Researcher: The target is an SmpA/OmlA domain-containing lipoprotein from Pseudomonadota, possibly just one domain of it. The site is a patch of strands and neighbouring loops.

Target sequence: MRPIIILCLALVGCSAGARFDKTAWRDADLSGRERAEMLPDFLTRYPLNGRTRTEIIALLGEPTPTDKWVGTEMTYVLGNDGSYMAIDHEWLLIELDQRQKAVSFETVRD

The binder is a nanobody, and both chains are numbered sequentially.

Starting sequence: QVQLQESGGGLVQAGGSLRLSCAASGRTSSLYYMGWFRQAPGKEREFVAAIRLDYDITKYVDSVKGRFTISRDNSKNTVYLEMNSLKPEDTAVYYCGALERPLVLYYLPERYDYWGQGTQVTVSS

Structure prediction before any mutation:
Amino acid sequence: MRPIIILCLALVGCSAGARFDKTAWRDADLSGRERAEMLPDFLTRYPLNGRTRTEIIALLGEPTPTDKWVGTEMTYVLGNDGSYMAIDHEWLLIELDQRQKAVSFETVRD
Amino acid sequence: QVQLQESGGGLVQAGGSLRLSCAASGRTSSLYYMGWFRQAPGKEREFVAAIRLDYDITKYVDSVKGRFTISRDNSKNTVYLEMNSLKPEDTAVYYCGALERPLVLYYLPERYDYWGQGTQVTVSS
Repeated sequence: MRPIIILCLALVGCSAGARFDKTAWRDADLSGRERAEMLPDFLTRYPLNGRTRTEIIALLGEPTPTDKWVGTEMTYVLGNDGSYMAIDHEWLLIELDQRQKAVSFETVRD
Repeated sequence: QVQLQESGGGLVQAGGSLRLSCAASGRTSSLYYMGWFRQAPGKEREFVAAIRLDYDITKYVDSVKGRFTISRDNSKNTVYLEMNSLKPEDTAVYYCGALERPLVLYYLPERYDYWGQGTQVTVSS
């Protein structure tokens, strides 16, 4: 048993759930949900809107190649979608403006 | 609720031009995207162009880049599609769509909340 501990200011300002780490994100098992579990912490600490493509790549690495979302500027597979069969995947989609800055994002499953 | 009314379709010879208009009425302040889709007989409705209303960002399918221009008036209630260098393969019913949520998938017709009735564009060879 590994309890999730929400610790007060005195010891550690920790949060429940997975913390974002660039190496853990890069090396994540994409058949699991490691990226999906890190994503809320990532978005809290590194808000996407206003960041450039280059800044996002510095944080998340190269986008995942795909033919599913060909109209979307940046796509990242997050892992399985958490469904009973876990055959489909969950994705982070990022829309960029003409100056290569993020203007919105959403998570979707294929 | 939002209502969309297209106009400007018609018959034109290859190489010609048309300007489509889509007038939006109702609660239009809630809209994030307006766009144009087209549907040829026996085919699915496919994306042509869209404009993101809060940033004036324009998006196009590759086959129309350089030929079609999407724009809007300053009131943000009417969107236009200027179609130049028209080809027979552009023949279709053109639909105006509107999207109330700030979604990334502006090119998927199933994401759109409102649709007009369509306007026929026919390009003769």

Modeller: All structures and binding effects here are predicted rather than measured. Each candidate is compared with the template, the best design so far.

Researcher: The binder's Val104, in CDR3, rests against target Thr72, Leu93, Glu95, Ser104, Phe105 and Glu106, and its backbone hydrogen-bonds to Glu106. Does V104A improve binding?

Modeller: No, predicted binding is far worse, with no reliable pose. Alanine probably leaves too much of that space unfilled.

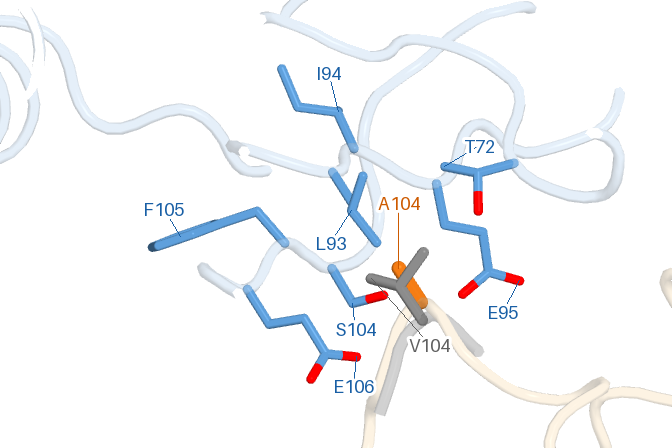
V104A near target Leu93, Glu95 and Phe105, with the old side chain gray, the new one orange and target residues blue. Throughout, dashed lines are the polar contacts of just the one model drawn; some don't hold up in repeat predictions, and the text doesn't count them.

Researcher: Our Arg52, in CDR2, forms a salt bridge with target Glu95 and hydrogen-bonds to target Ser104 and the Val103 backbone. Is R52L worth keeping?

Modeller: No, predicted binding declines, and the binder's placement becomes uncertain. Leucine's side chain can make none of those polar contacts, which may be why.

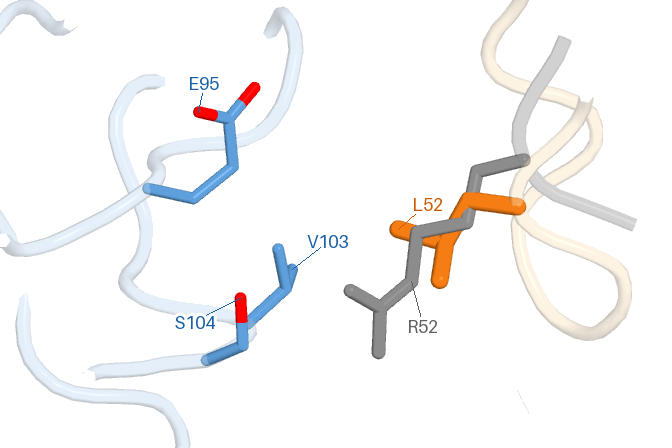
R52L with target Glu95, Val103 and Ser104.

Researcher: Our Pro102, in CDR3, only grazes target Ser104. How would you classify P102N?

Modeller: As affinity-enhancing in the prediction, so it enters the template. Asn102 hydrogen-bonds to target Ser104, an amide plausibly suiting that hydroxyl better than proline's ring. Meanwhile our Arg52 loses its bond to that serine, and our Lys59 loses its packing on target Glu95 and its bond to the Leu96 backbone.

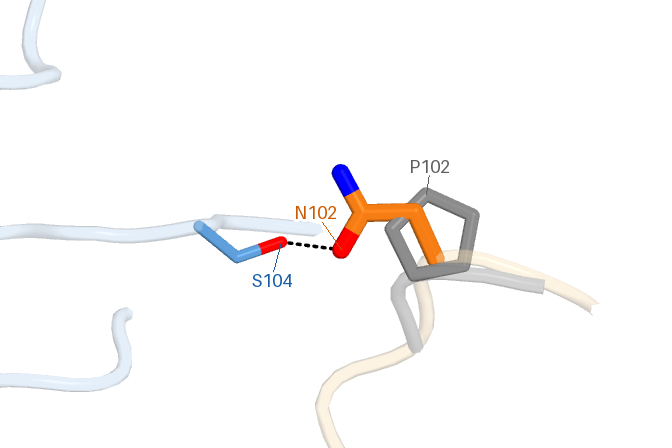
P102N with target Ser104.

Researcher: Our Val104 still nestles among target Leu93, Phe105 and their neighbours. Which binds more strongly, V104H or the template?

Modeller: The template, by a wide predicted margin. The candidate has no dependable pose; histidine's ring may be too bulky and polar for the space.

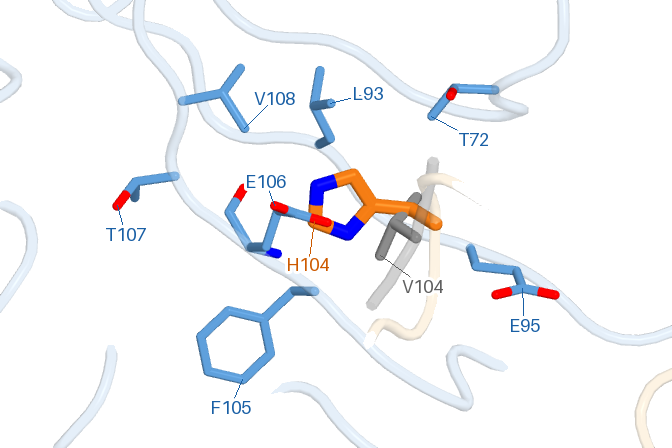
V104H laid onto the earlier design's pose, near target Leu93, Glu95 and Phe105.

Researcher: Our Ile57, in CDR2, lies against target Asp97. Does I57L reduce the binder's hold?

Modeller: No, the modelled hold becomes firmer, and the change is carried forward. Leu57 touches target Gln98 as well as Asp97, and our Lys59 regains its packing on target Glu95. Branching farther from the backbone may give leucine a better fit against this edge of the site.

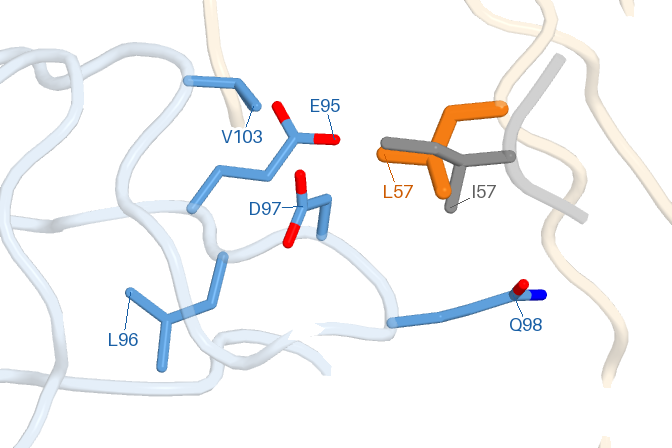
I57L with target Asp97, Gln98 and Val103.

Researcher: Our Arg111, in CDR3, pairs with target Glu106 in a salt bridge. Does R111G improve binding?

Modeller: No, computed binding is much worse, and no convincing pose emerges. Glycine removes the charge pairing and may also loosen the loop.

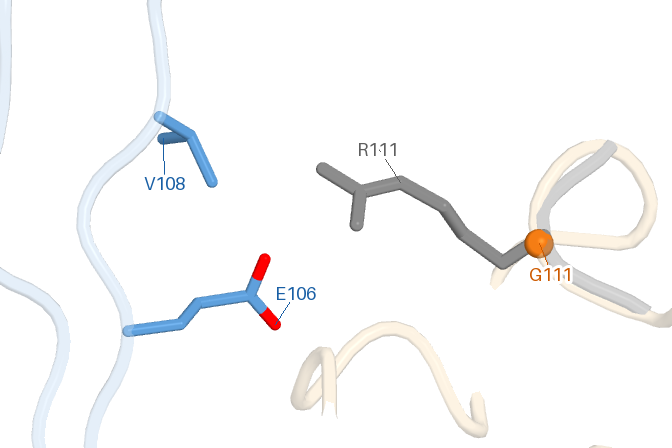
R111G laid onto the earlier design's pose, with target Glu106 and Val108.

Researcher: Our Leu105, in CDR3, sits against target Trp69 and Leu93, with a backbone hydrogen bond to Glu106. Would L105I be worth adopting?

Modeller: No, binding is expected to decline. Isoleucine keeps those contacts, and our Tyr107 gains a bond to the target's Val70 backbone. However, our Tyr33 and Arg52 let go of target Glu95, and our Lys59 of Glu73. The different branching may shift the binder enough to disturb these polar links.

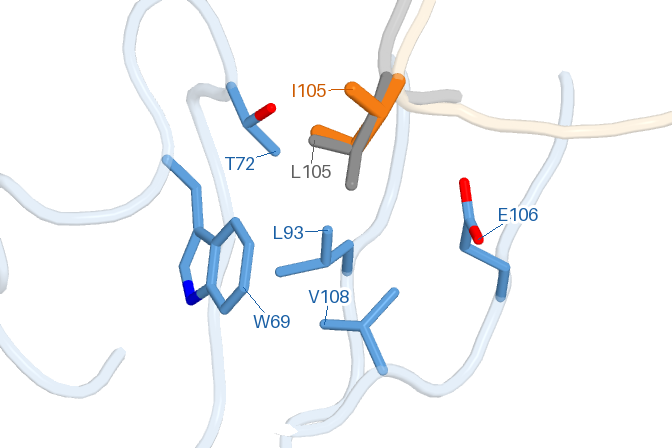
L105I with target Trp69, Leu93 and Glu106.

Researcher: Our Leu57 leans on target Asp97 and Gln98. What class does L57S fall into?

Modeller: It is predicted to be affinity-reducing. Serine makes no lasting contact, probably because it is too short. Our Lys59 also loses its salt bridge to target Glu73 and its packing on Glu95, while our Asn102 switches its hydrogen bond from target Ser104 to the Val103 backbone.

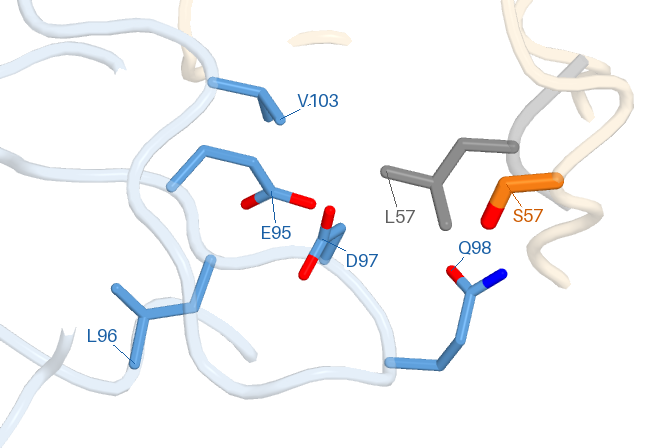
L57S with target Asp97, Gln98 and Val103.

Researcher: Our Leu108, in CDR3, has no consistent contact with the target. How does L108I rank against the template?

Modeller: They look equivalent in the prediction, so leucine stays. Isoleucine doesn't engage the target either, which likely explains it.

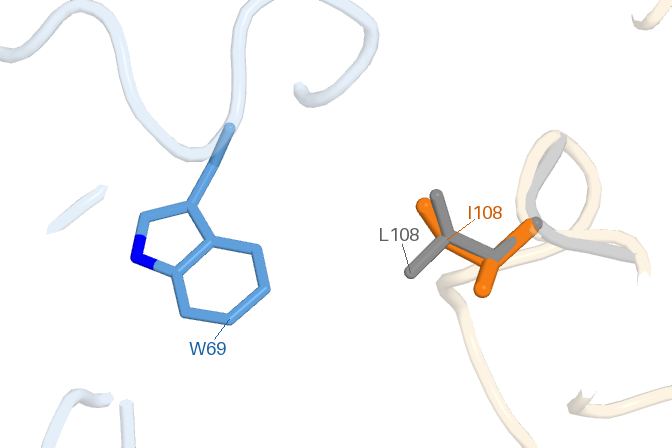
L108I with target Trp69.

Researcher: Our Val104 touches target Leu93, Glu95, Ser104, Phe105 and Glu106. Does V104N weaken the hold?

Modeller: Yes, the predicted hold drops sharply, leaving no trustworthy pose. Asparagine is near valine in size, but burying its amide probably costs favourable contacts with water.

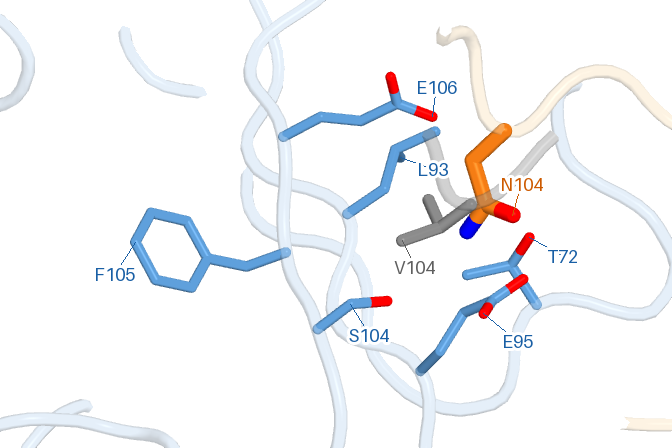
V104N with target Leu93, Glu95 and Phe105.

Researcher: In this template, our Arg52 makes a salt bridge with target Glu95. Does R52V improve binding?

Modeller: No, modelled binding is far worse, and the pose is unresolved. Valine, like leucine, presumably lacks the reach and polar tip that suit this acidic patch.

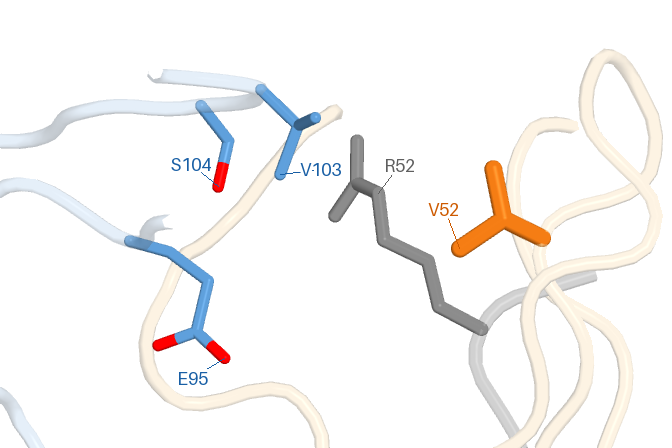
R52V with target Glu95, Val103 and Ser104.

Researcher: Our Tyr33, in CDR1, hydrogen-bonds to target Glu95. Is Y33R worth keeping?

Modeller: Yes, predicted binding improves, and it joins the template. Arg33 takes over the salt bridge to target Glu95 from our Arg52, which now bonds to the target's Val103 backbone. Our Tyr55 gains a hydrogen bond to target Asp97, and our Lys59 one to the Leu96 backbone. Our Asn102 loses its bond to target Ser104, and our Leu103 its contact with target Glu106. The extra positive charge probably suits the acidic surface and frees Arg52 for another partner.

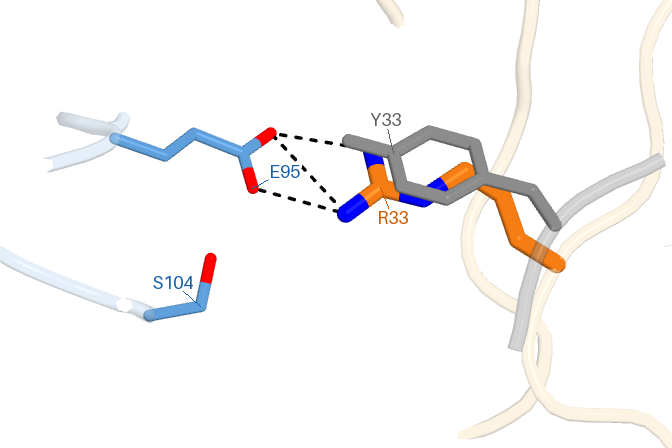
Y33R with target Glu95 and Ser104.

Researcher: That leaves our Arg52 hydrogen-bonded to the target's Val103 backbone. How would you classify R52W?

Modeller: As strongly affinity-reducing in the prediction. Tryptophan lies against target Glu95 and Val103 and bonds to Ser104, and our Asn102 and Leu103 gain contacts. But the salt bridges from our Arg33 to target Glu95 and our Lys59 to target Glu73 disappear, as does our Tyr55's bond to target Asp97. Again, a largely nonpolar side chain seems unable to support this polar network.

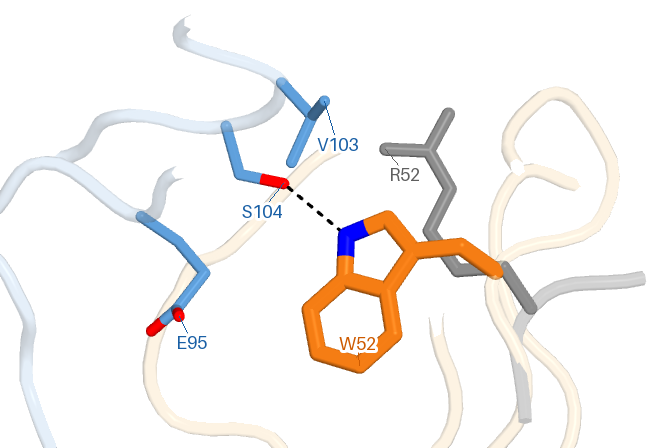
R52W with target Glu95, Val103 and Ser104.

Researcher: Our Glu110, in CDR3, makes no persistent target contact. Which is stronger, E110D or the template?

Modeller: Neither; computed binding is about the same, so glutamate stays. Aspartate keeps the charge and likewise finds no partner on the target.

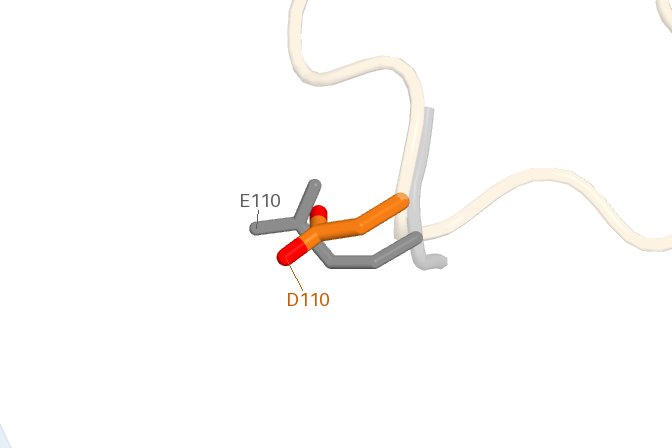
E110D, with no target residue close enough to be drawn.

Researcher: Our Tyr107, in CDR3, rests on target Gly71 and hydrogen-bonds to Thr72. Does Y107K reduce the hold?

Modeller: Yes, the hold is predicted to weaken. Lysine only brushes target Gly71 and loses the Thr72 bond, and our Val104 loses contact with Thr72 too. A flat ring probably covers this loop better than a flexible chain.

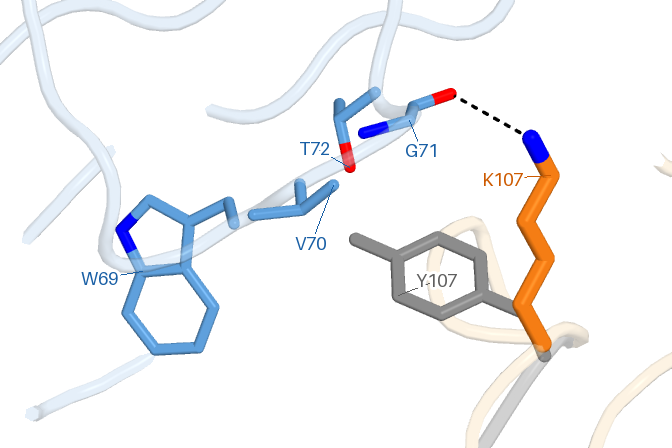
Y107K with target Gly71 and Thr72.

Researcher: Our Val104 is again surrounded by target Thr72, Leu93, Glu95, Ser104, Phe105 and Glu106. Does V104S improve binding?

Modeller: No, predicted binding is much worse. Serine keeps the backbone bond to target Glu106 and adds another hydrogen bond to it, but packs only against Phe105. Our residues 103, 105 and 106 gain contacts, yet these apparently cannot replace valine's snug nonpolar fit.

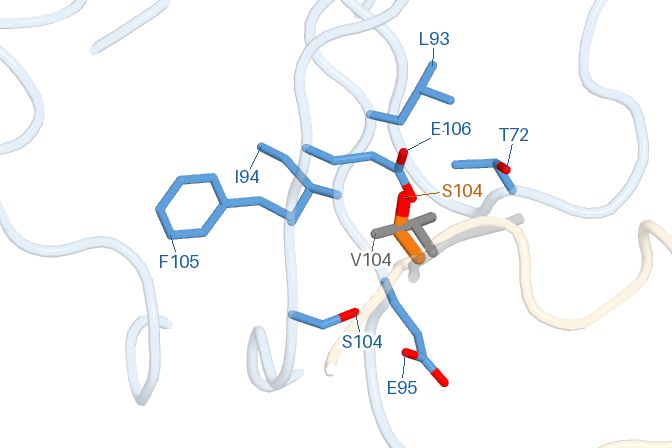
V104S with target Leu93, Phe105 and Glu106.

Researcher: Which design comes out best overall?

Modeller: The one carrying Y33R, I57L and P102N. It has a confidently modelled interface and is predicted to bind far better than the start. Its Asn102 no longer holds a steady target contact, so the contacts don't show what that change now contributes.

Final sequence: QVQLQESGGGLVQAGGSLRLSCAASGRTSSLYRMGWFRQAPGKEREFVAAIRLDYDLTKYVDSVKGRFTISRDNSKNTVYLEMNSLKPEDTAVYYCGALERNLVLYYLPERYDYWGQGTQVTVSS

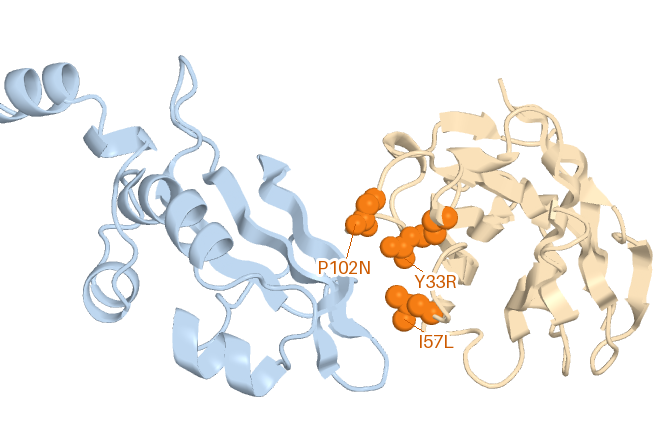
The whole final complex, with the target pale blue, the binder pale orange and side chains that differ from the start as orange spheres.

Researcher: What does this target want from a binder?

Modeller: The predictions favor a nonpolar core flanked by positive charges. At the core, binder Val104 fills the space by target Leu93 and Phe105, and binder Leu105 covers target Trp69 and Leu93. Both make backbone hydrogen bonds to target Glu106.

Around them, the target's acids call for binder Arg33 at Glu95, Lys59 at Glu73 and Glu95, and Arg111 at Glu106, with Arg52 reaching the target's Val103 backbone. At the edges, the models favor binder Leu57 against target Asp97 and Tyr107 over target Gly71 and Thr72.

They argue against smaller, bulkier or polar replacements at binder position 104, nonpolar ones at 52, glycine at 111, isoleucine at 105, serine at 57 and lysine at 107. Conservative changes at binder positions 108 and 110 make little predicted difference.